Engineer: The target is NADH-ubiquinone oxidoreductase from Podospora, or possibly one domain of it: MSGRYAFAKGLKEVRFLFCQTGEHSAATRSFLSRAYPIMKKNNPSTPIMLREAQGTLPKIYARYGLGQEKSQSLEGLSDKQIEDAVTQLVKNETS

The starting binder is a nanobody: DVQLQASGGGSVQAGGSLRLSCVASQNIEGLLFVGWYRQVPGSQRERVALILHDQIRYAGSVEGRFTISRDNAKNSIYLQMNNLKPEDSAVYYCRAGSATSYWGQGTQVTVSS

The two are predicted to dock like this:
């Protein structure tokens, strides 16, 4: 499907926080392993920042411009739940 | 399970170079990260270099001297170590993974002054 992870026009930046080793980030690491290449391919001009640090709990931030930012904890979510949360944030049309 | 086999360690004089290799038992193209760590006796393993998809990071102490690379066709991860210093002496470990990660067996690097 050619529209998978097609970011909304208003989305300026995505940041993923996670731990390289922690169990709390395992599902986020699994999601990023499969989804990051697709997101980057389909949205080459939108920065997708991978902020790995020891002990960091998994979280996504989406910045839409004009000081508008949304975030969501990914802790405790399965791979599929993470995909749904990410999809909601990156396809959010904020004008 | 992914098995990682590290090699290329050895003894060199300060200022010298070594190239470490790490061969994986399976395709590593889809993995979130590949990297190199090192450990001196009595210390924790420290991250030396990391490839996180298309983003590369180095420890400050090796930046400009070490280069991490991967060859997906050969299921291999490399660490080119130039201008080696005695403080680079350590056991070097490769690592790769996504949700689960795997360590290679260590390869000893010894740099004499």
């Amino acid at each position: 499907m050619s529209g998978r992870y097609a970011f909304a026009k208003g989305l300026k930046e995505v940041r993923f926080l996670f731990c390289q080793t922690g169990e709390h980030s395992a599902a986020t690491r699994s999601f990023l392993s499969r989804a990051y290449p697709i997101m980057k391919k389909n949205n080459p001009s939108t920065p997708i920042m991978l902020r790995e640090a020891q002990g960091t709990l998994p979280k996504i931030y989406a910045r839409y411009g004009l000081g508008q930012e949304k975030s969501q904890s990914l802790e405790g979510l399965s791979d599929k739940q993470i995909e749904d949360a990410v999809t909601q944030l990156v396809k959010n049309e904020t004008s | 399970d992914v098995q990682l086999q590290a090699s290329g360690g050895g003894s060199v004089q300060a200022g010298g170079s070594l190239r470490l290799s790490c061969v994986a038992s399976q395709n590593i193209e889809g993995l979130l990260f590949v990297g190199w760590y090192r450990q001196v006796p009595g210390s924790q393993r420290e991250r030396v270099a990391l490839i996180l998809h298309d983003q590369i990071r180095y420890a400050g102490s090796v930046e400009g001297r070490f280069t991490i690379s991967r060859d997906n066709a050969k299921n291999s991860i490399y660490l080119q170590m130039n201008n080696l210093k005695p403080e680079d002496s350590a056991v070097y470990y490769c690592r790769a993974g996504s949700a689960t990660s795997y360590w290679g067996q260590g390869t000893q690097v010894t740099v004499s002054s």

How does it sit?

Analyst: Every complex here is a computed model, so the outcomes are predictions too, not measurements. Numbering runs sequentially along each chain, without an antibody scheme.

In CDR1, binder Leu32 rests against target Phe18, Arg29, Leu32 and Ser33. CDR2 spans the target's helical Tyr36 and the strand around its Leu50, while CDR3 meets the helix near target Arg29. From the framework, Tyr37 hydrogen-bonds to target Gln20 and Arg47 forms a salt bridge with target Glu52.

Engineer: What happens with serine in place of the binder's Leu32?

Analyst: This mutant far outperforms the start in silico and becomes the parent sequence. Of leucine's four target partners, serine keeps only Ser33. Elsewhere some hydrogen bonds disappear, while binder Arg47 gains bonds to target Glu52 and Gln54. The binder may settle differently, but the contacts don't clearly explain so large a gain.

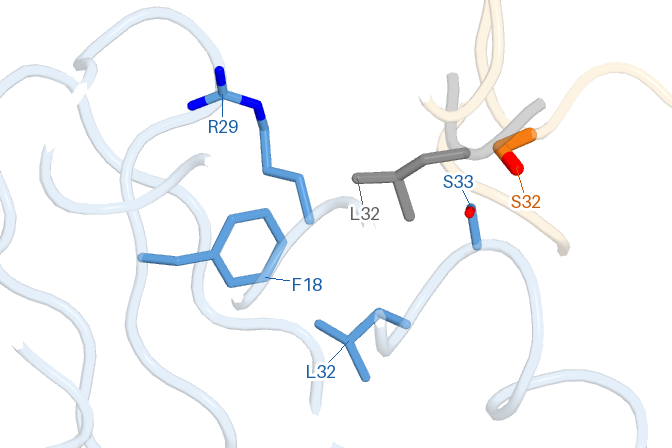
Serine (orange) in place of binder Leu32 (gray), with target Phe18, Arg29, Leu32 and Ser33 in blue. Only one of the repeated predictions is pictured each time, with dashes for its possible hydrogen bonds; the text follows the consensus of the predictions, so the two can differ.

Engineer: And leucine in place of Phe33, phenylalanine in place of Arg95 and arginine in place of Thr100?

Analyst: The trio outperforms the parent sequence in silico, and all three changes carry forward. Arg95 bonds to the backbone of target Gln20, whereas phenylalanine lies against both Gln20 and Thr21. Binder position 33 still touches target Gln20, and position 100 has no stable contact either way. The ring's packing may help, though no change is isolated.

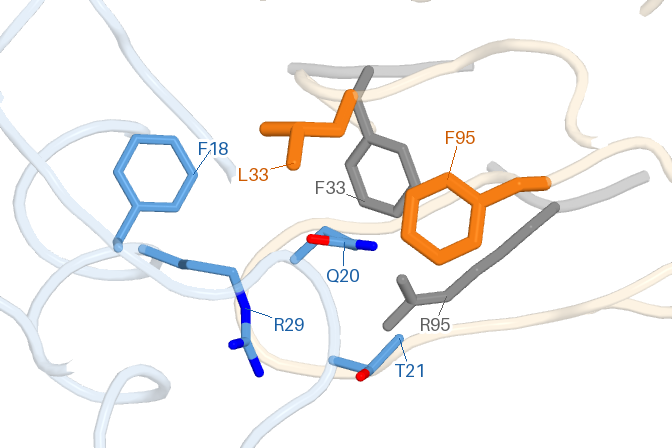
Phenylalanine in place of Arg95 and leucine in place of Phe33, near target Phe18, Gln20, Thr21 and Arg29.

Engineer: What about valine in place of Phe95?

Analyst: It underperforms by a wide margin in silico. Valine loses the ring's contacts with target Gln20 and Thr21, and binder Tyr37 also lets go of that glutamine. A short, branched side chain probably cannot reach this loop.

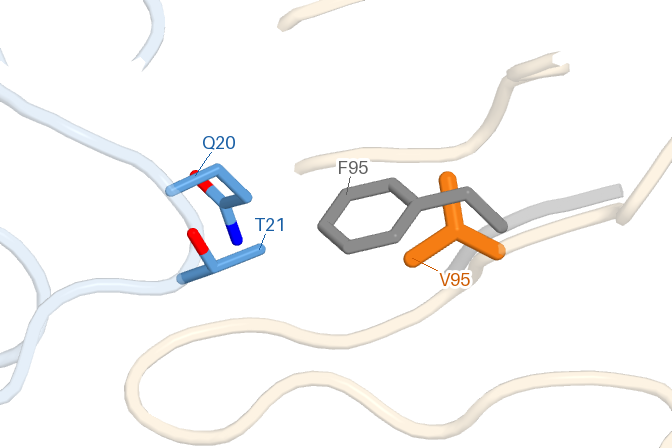
Valine in place of Phe95, beside target Gln20 and Thr21.

Engineer: Glycine in place of Leu52?

Analyst: In silico, that heavily underperforms the parent sequence. Leucine covers target Phe18, Leu50 and Glu52. With glycine the binder adopts another pose, its backbone bonding to target Gln88, which suggests that the hydrophobic side chain helps locate CDR2.

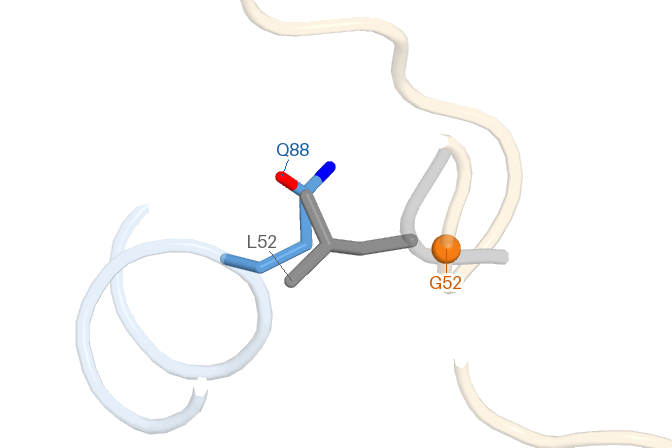
Glycine in place of Leu52 near target Gln88, with the parent binder overlaid on the mutant's pose.

Engineer: How does histidine in place of Ser101 fare?

Analyst: It underperforms sharply in silico. Both residues touch target Thr21, but histidine lacks serine's hydrogen bond to the backbone of target Gln20. Binder Ser32 also loses its bond to target Ser33. A small hydroxyl may fit against the loop where a ring cannot.

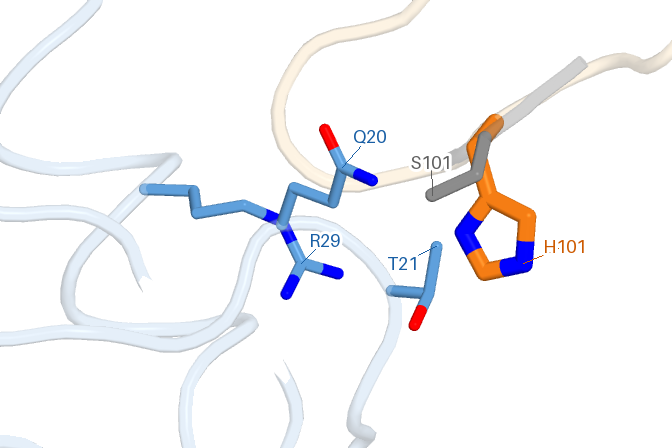
Histidine in place of Ser101, with target Gln20, Thr21 and Arg29.

Engineer: And leucine in place of His53?

Analyst: This mutant underperforms in silico. Leucine keeps histidine's contacts with target Tyr36 and Leu50 and trades target Ser33 for Leu32. A flat, polar ring may suit this partly polar helix face better, although neighbouring CDR2 residues also lose some packing.

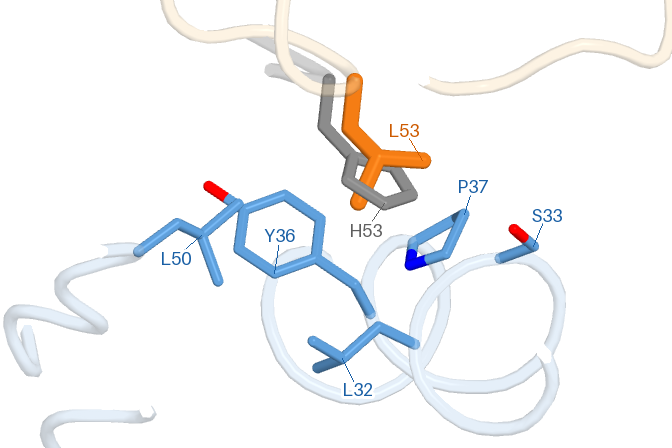
Leucine in place of His53, among target Leu32, Ser33, Tyr36, Pro37 and Leu50.

Engineer: Valine in place of Asp54, with asparagine in place of Ser101?

Analyst: Together they far underperform the parent sequence in silico. The original residues hydrogen-bond to target Tyr36 and Gln20 respectively. Losing those bonds could matter, but the mutant cannot be placed reliably, so its contacts are unknown.

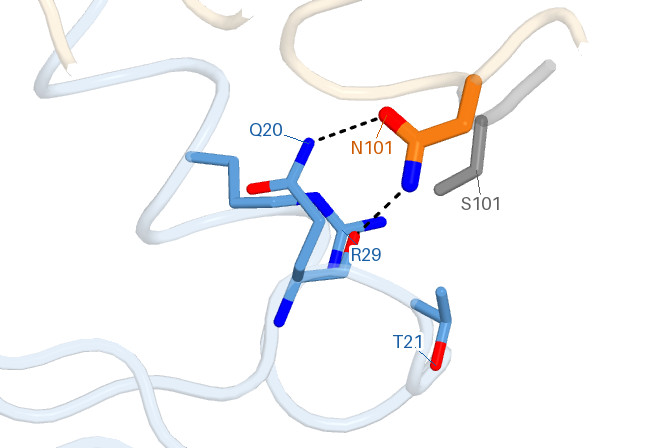
Asparagine in place of Ser101, near target Gln20, Thr21 and Arg29.

Engineer: What does glutamate in place of Ser101 do alone?

Analyst: It greatly underperforms in silico. Like histidine, it stays against target Thr21 but gives up the bond to the target's Gln20 backbone, and binder Ser32 again loses its hydrogen bond. Two very different replacements thus point to serine's size and hydroxyl as the likely assets.

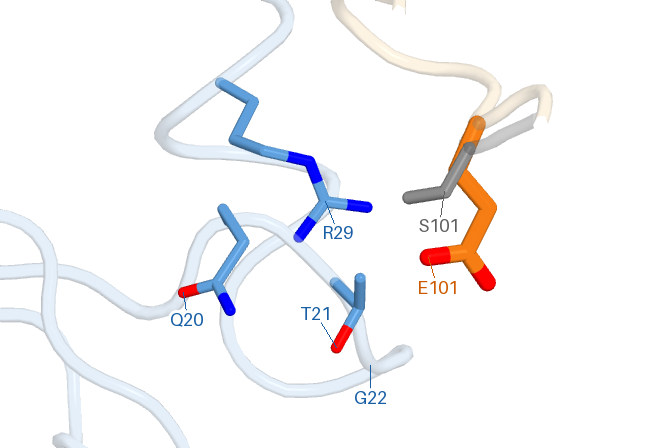
Glutamate in place of Ser101, beside target Gln20, Thr21, Gly22 and Arg29.

Engineer: Serine in place of Arg57, plus leucine in place of Phe95?

Analyst: The pair underperforms severely in silico, with no dependable binding arrangement. Arg57 holds target Glu52 through a salt bridge and a bond to its backbone, and serine lacks both the charge and the reach. The ring against target Gln20 and Thr21 goes too, so either change could be responsible.

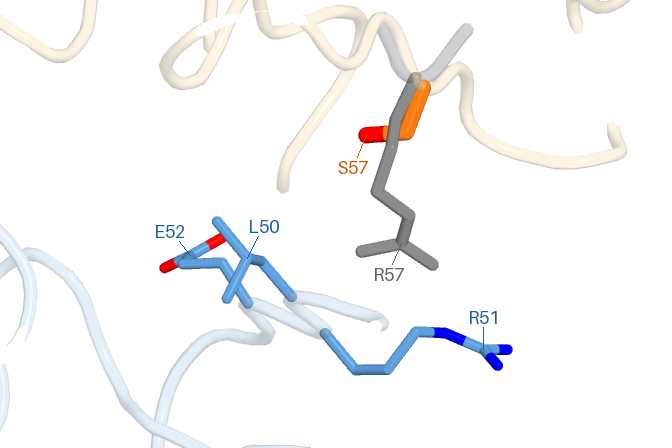
Serine in place of Arg57, with target Leu50, Arg51 and Glu52.

Engineer: How about phenylalanine in place of Leu52 and tyrosine in place of Arg57?

Analyst: In silico this mutant far underperforms, and its position on the target is uncertain. Both original residues lie along the strand carrying target Glu52. Two aromatic rings might crowd it, and tyrosine cannot replace the salt bridge.

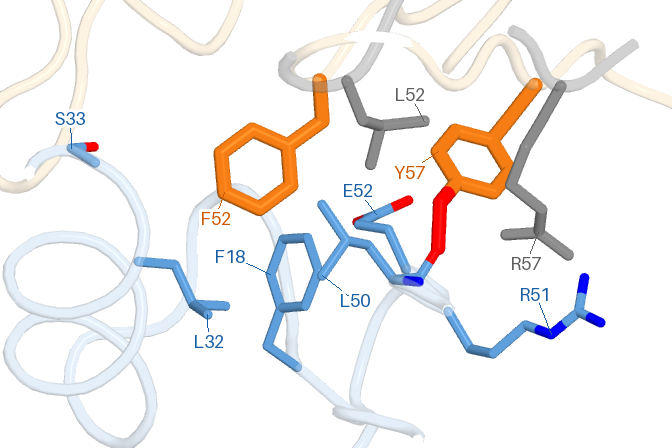
Phenylalanine in place of Leu52 and tyrosine in place of Arg57, near target Phe18, Leu50, Arg51 and Glu52.

Engineer: Leucine in place of Gln55, with serine in place of Phe95?

Analyst: That underperforms the parent sequence in silico. Glutamine hydrogen-bonds to target Tyr36 and the backbone of target Ile48 and Leu50, whereas leucine only rests against Tyr36 and Leu50. Binder Ser95 exchanges the ring's packing for a bond to target Gln20. Either trade could be costly.

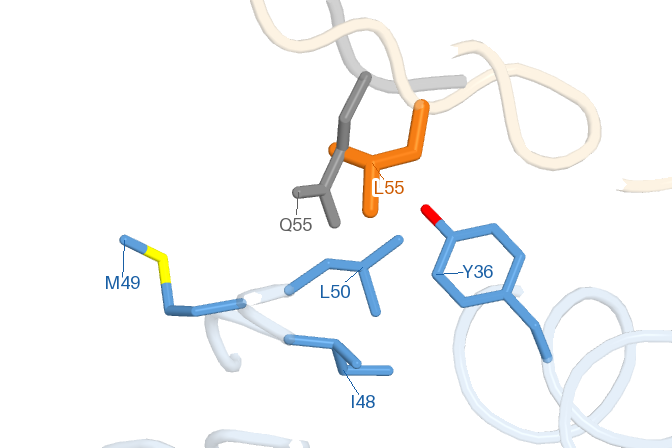
Leucine in place of Gln55, beside target Tyr36, Ile48, Met49 and Leu50.

Engineer: Tryptophan in place of His53, methionine in place of Gln55 and leucine in place of Phe95?

Analyst: The combination underperforms heavily in silico and yields no trustworthy pose. It adds bulk beside target Tyr36, removes the amide that bonds to the target strand and takes the ring from target Gln20 and Thr21. These effects cannot be separated.

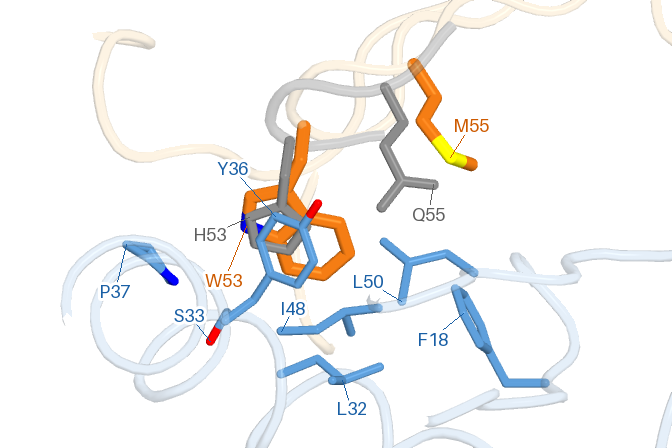
Tryptophan in place of His53 and methionine in place of Gln55, around target Ser33, Tyr36, Ile48 and Leu50.

Engineer: And threonine in place of Val34, with arginine in place of Phe95?

Analyst: They underperform by a large margin in silico, leaving the docking unresolved. Val34 has no lasting target contact, so any effect there may be indirect. Restoring the starting arginine removes phenylalanine's packing, but earlier designs dock with that arginine, so it may not be the whole explanation.

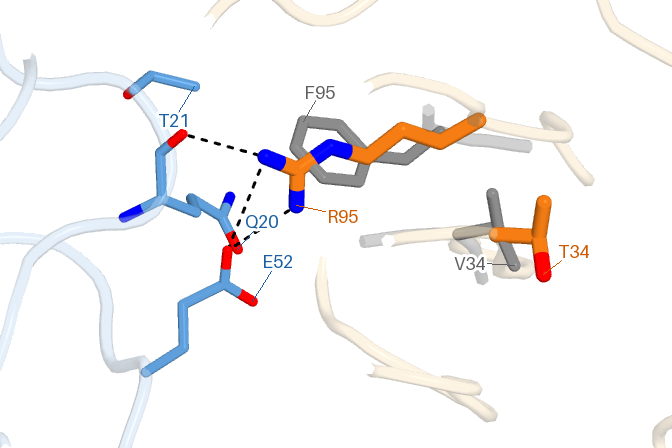
Arginine in place of Phe95 and threonine in place of Val34, with target Gln20, Thr21 and Glu52.

Engineer: Leucine in place of His53, tyrosine in place of Asp54 and asparagine in place of Arg57?

Analyst: This set greatly underperforms in silico, and no convincing complex emerges. The leucine is already unfavorable alone. The other changes remove side chains that bond to target Tyr36 and Glu52, plausibly adding to the loss.

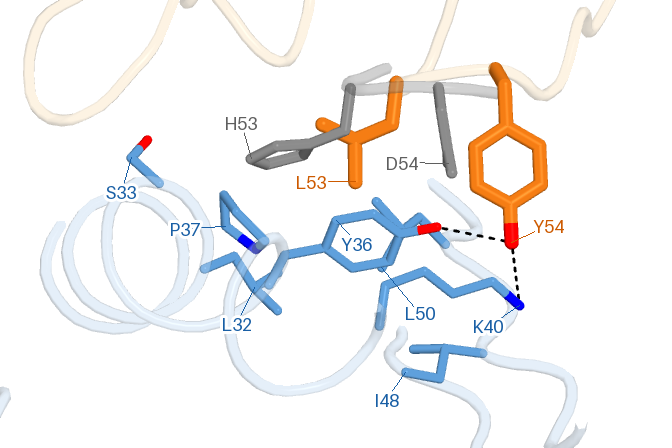
Leucine in place of His53 and tyrosine in place of Asp54, near target Ser33, Tyr36, Pro37 and Lys40.

Engineer: What of arginine in place of Ser32, valine in place of Leu52 and aspartate in place of Ser98?

Analyst: The mutant underperforms in silico. Arginine touches target Ser33 without serine's hydrogen bond, and the shorter valine keeps target Leu50 but loses Phe18 and Glu52. Binder position 98 retains its backbone bond to target Arg29. Thinner packing on the strands may contribute.

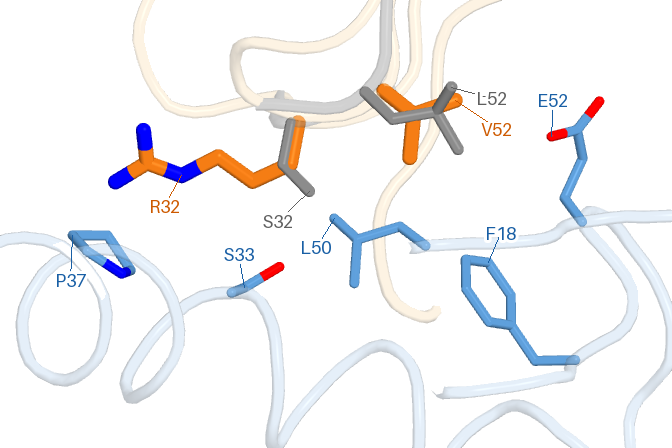
Valine in place of Leu52 and arginine in place of Ser32, with target Phe18, Ser33, Leu50 and Glu52.

Engineer: Phenylalanine in place of Ser32, with serine in place of Ala99?

Analyst: This pair outperforms in silico, giving a new parent sequence. Phenylalanine exchanges a hydrogen bond to target Ser33 for packing across target Phe18, Arg29, Leu32 and Ser33. Binder Ser99 keeps the backbone bond to target Arg29 and adds contact with target Ser30, while binder His53 gains a bond to the target's Leu32 backbone.

The ring may fill this largely hydrophobic patch well, but neither change is isolated. The starting leucine touches the same residues yet trails serine, so coverage alone cannot explain it.

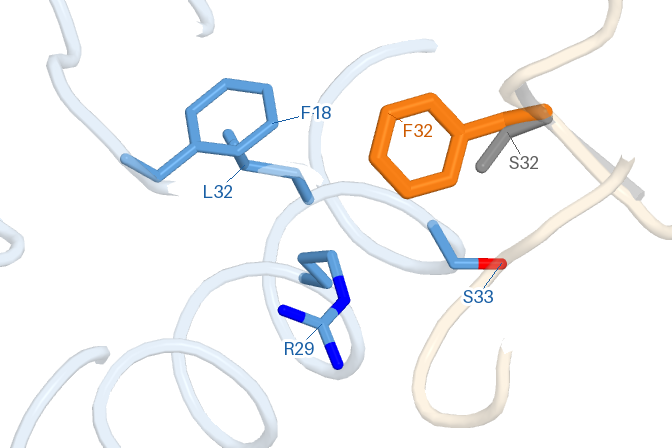
Phenylalanine in place of Ser32, beside target Phe18, Arg29, Leu32 and Ser33.

Engineer: Isoleucine in place of Leu33, proline in place of His53 and tyrosine in place of Ser101?

Analyst: Against the new parent sequence, that far underperforms in silico, with no reliable placement. In the parent, Leu33 meets target Phe18 and Gln20, His53 bonds to the target helix, and Ser101 only grazes target Gln20 and Thr21. Proline cannot supply histidine's bond and may distort CDR2, though all three changes could contribute.

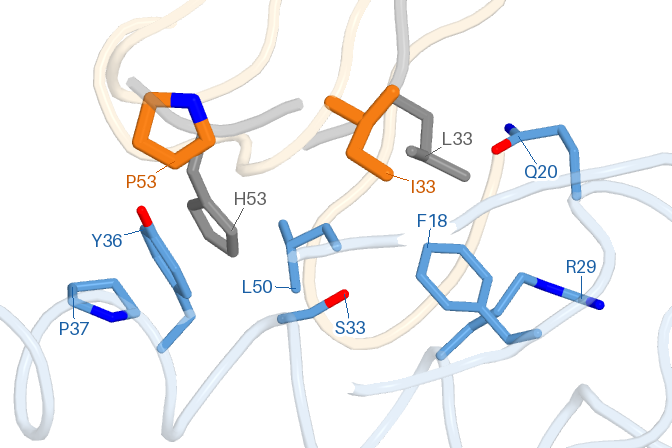
Proline in place of His53 and isoleucine in place of Leu33, near target Phe18, Gln20, Ser33 and Tyr36.

Engineer: Isoleucine in place of Leu52, lysine in place of Arg57 and tyrosine in place of Ser98?

Analyst: It underperforms steeply in silico. Isoleucine keeps target Leu50 and adds Glu52, but lysine loses arginine's salt bridge and bonds instead to the target's Leu50 backbone. Tyrosine drops serine's bond to target Ser33, and binder Phe32 loses some packing. Conserving charge evidently need not conserve contacts.

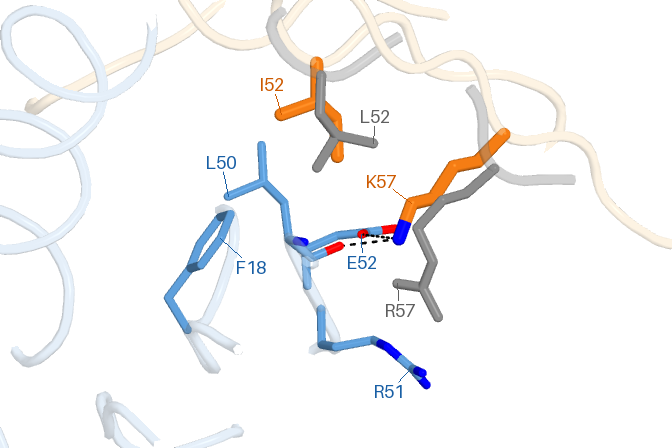
Lysine in place of Arg57 and isoleucine in place of Leu52, with target Phe18, Leu50, Arg51 and Glu52.

Engineer: Tyrosine in place of Gly30, tryptophan in place of Asp54 and leucine in place of Arg57?

Analyst: In silico, the mutant heavily underperforms and has no well-defined pose. Gly30 only brushes target Ser33, while Asp54 and Arg57 bond to target Tyr36 and Glu52. Added bulk and lost polar bonds are both plausible causes.

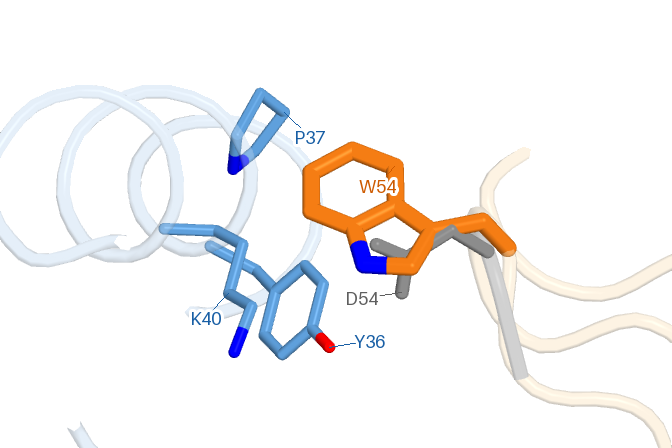
Tryptophan in place of Asp54, beside target Tyr36, Pro37 and Lys40.

Engineer: Which design comes out best overall?

Analyst: The one carrying Phe32, Leu33, Phe95, Ser99 and Arg100. It far outperforms the start in silico, with a confidently predicted interface: DVQLQASGGGSVQAGGSLRLSCVASQNIEGLFLVGWYRQVPGSQRERVALILHDQIRYAGSVEGRFTISRDNAKNSIYLQMNNLKPEDSAVYYCFAGSSRSYWGQGTQVTVSS

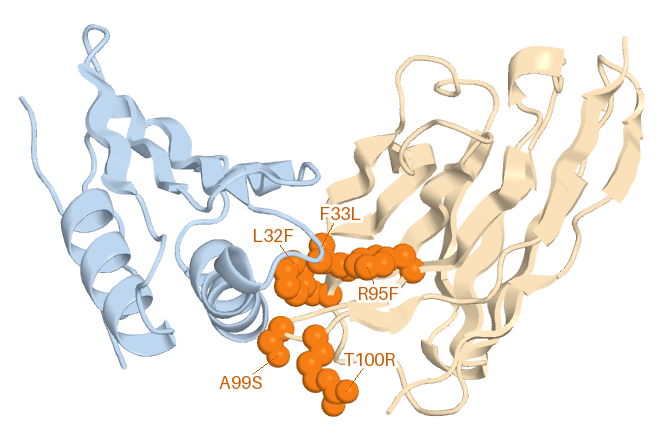
The final complex, with the target pale blue, the binder pale orange and side chains that differ from the start as orange spheres.

Engineer: So what does this target want from a binder?

Analyst: The predictions favor hydrophobic packing bordered by specific polar bonds. Binder Phe32 and Leu33 cover the patch around target Phe18, although serine also serves at position 32. Binder Leu52 covers target Leu50, and the ring of binder Phe95 lies against target Gln20 and Thr21.

Around these, the models favor binder His53, Asp54 and Gln55 near target Tyr36, and binder Arg47 and Arg57 paired with target Glu52. Binder Ser98 and Ser99 bond through their backbones to target Arg29, and binder Tyr37 bonds to target Gln20.

Single changes argue against shrinking binder Leu52 or Phe95, making His53 aliphatic or enlarging Ser101, even though that serine ends up with little contact. Replacing the binder's polar Asp54, Gln55 or Arg57 also looks unfavorable in the predictions, but that evidence comes only from combined changes.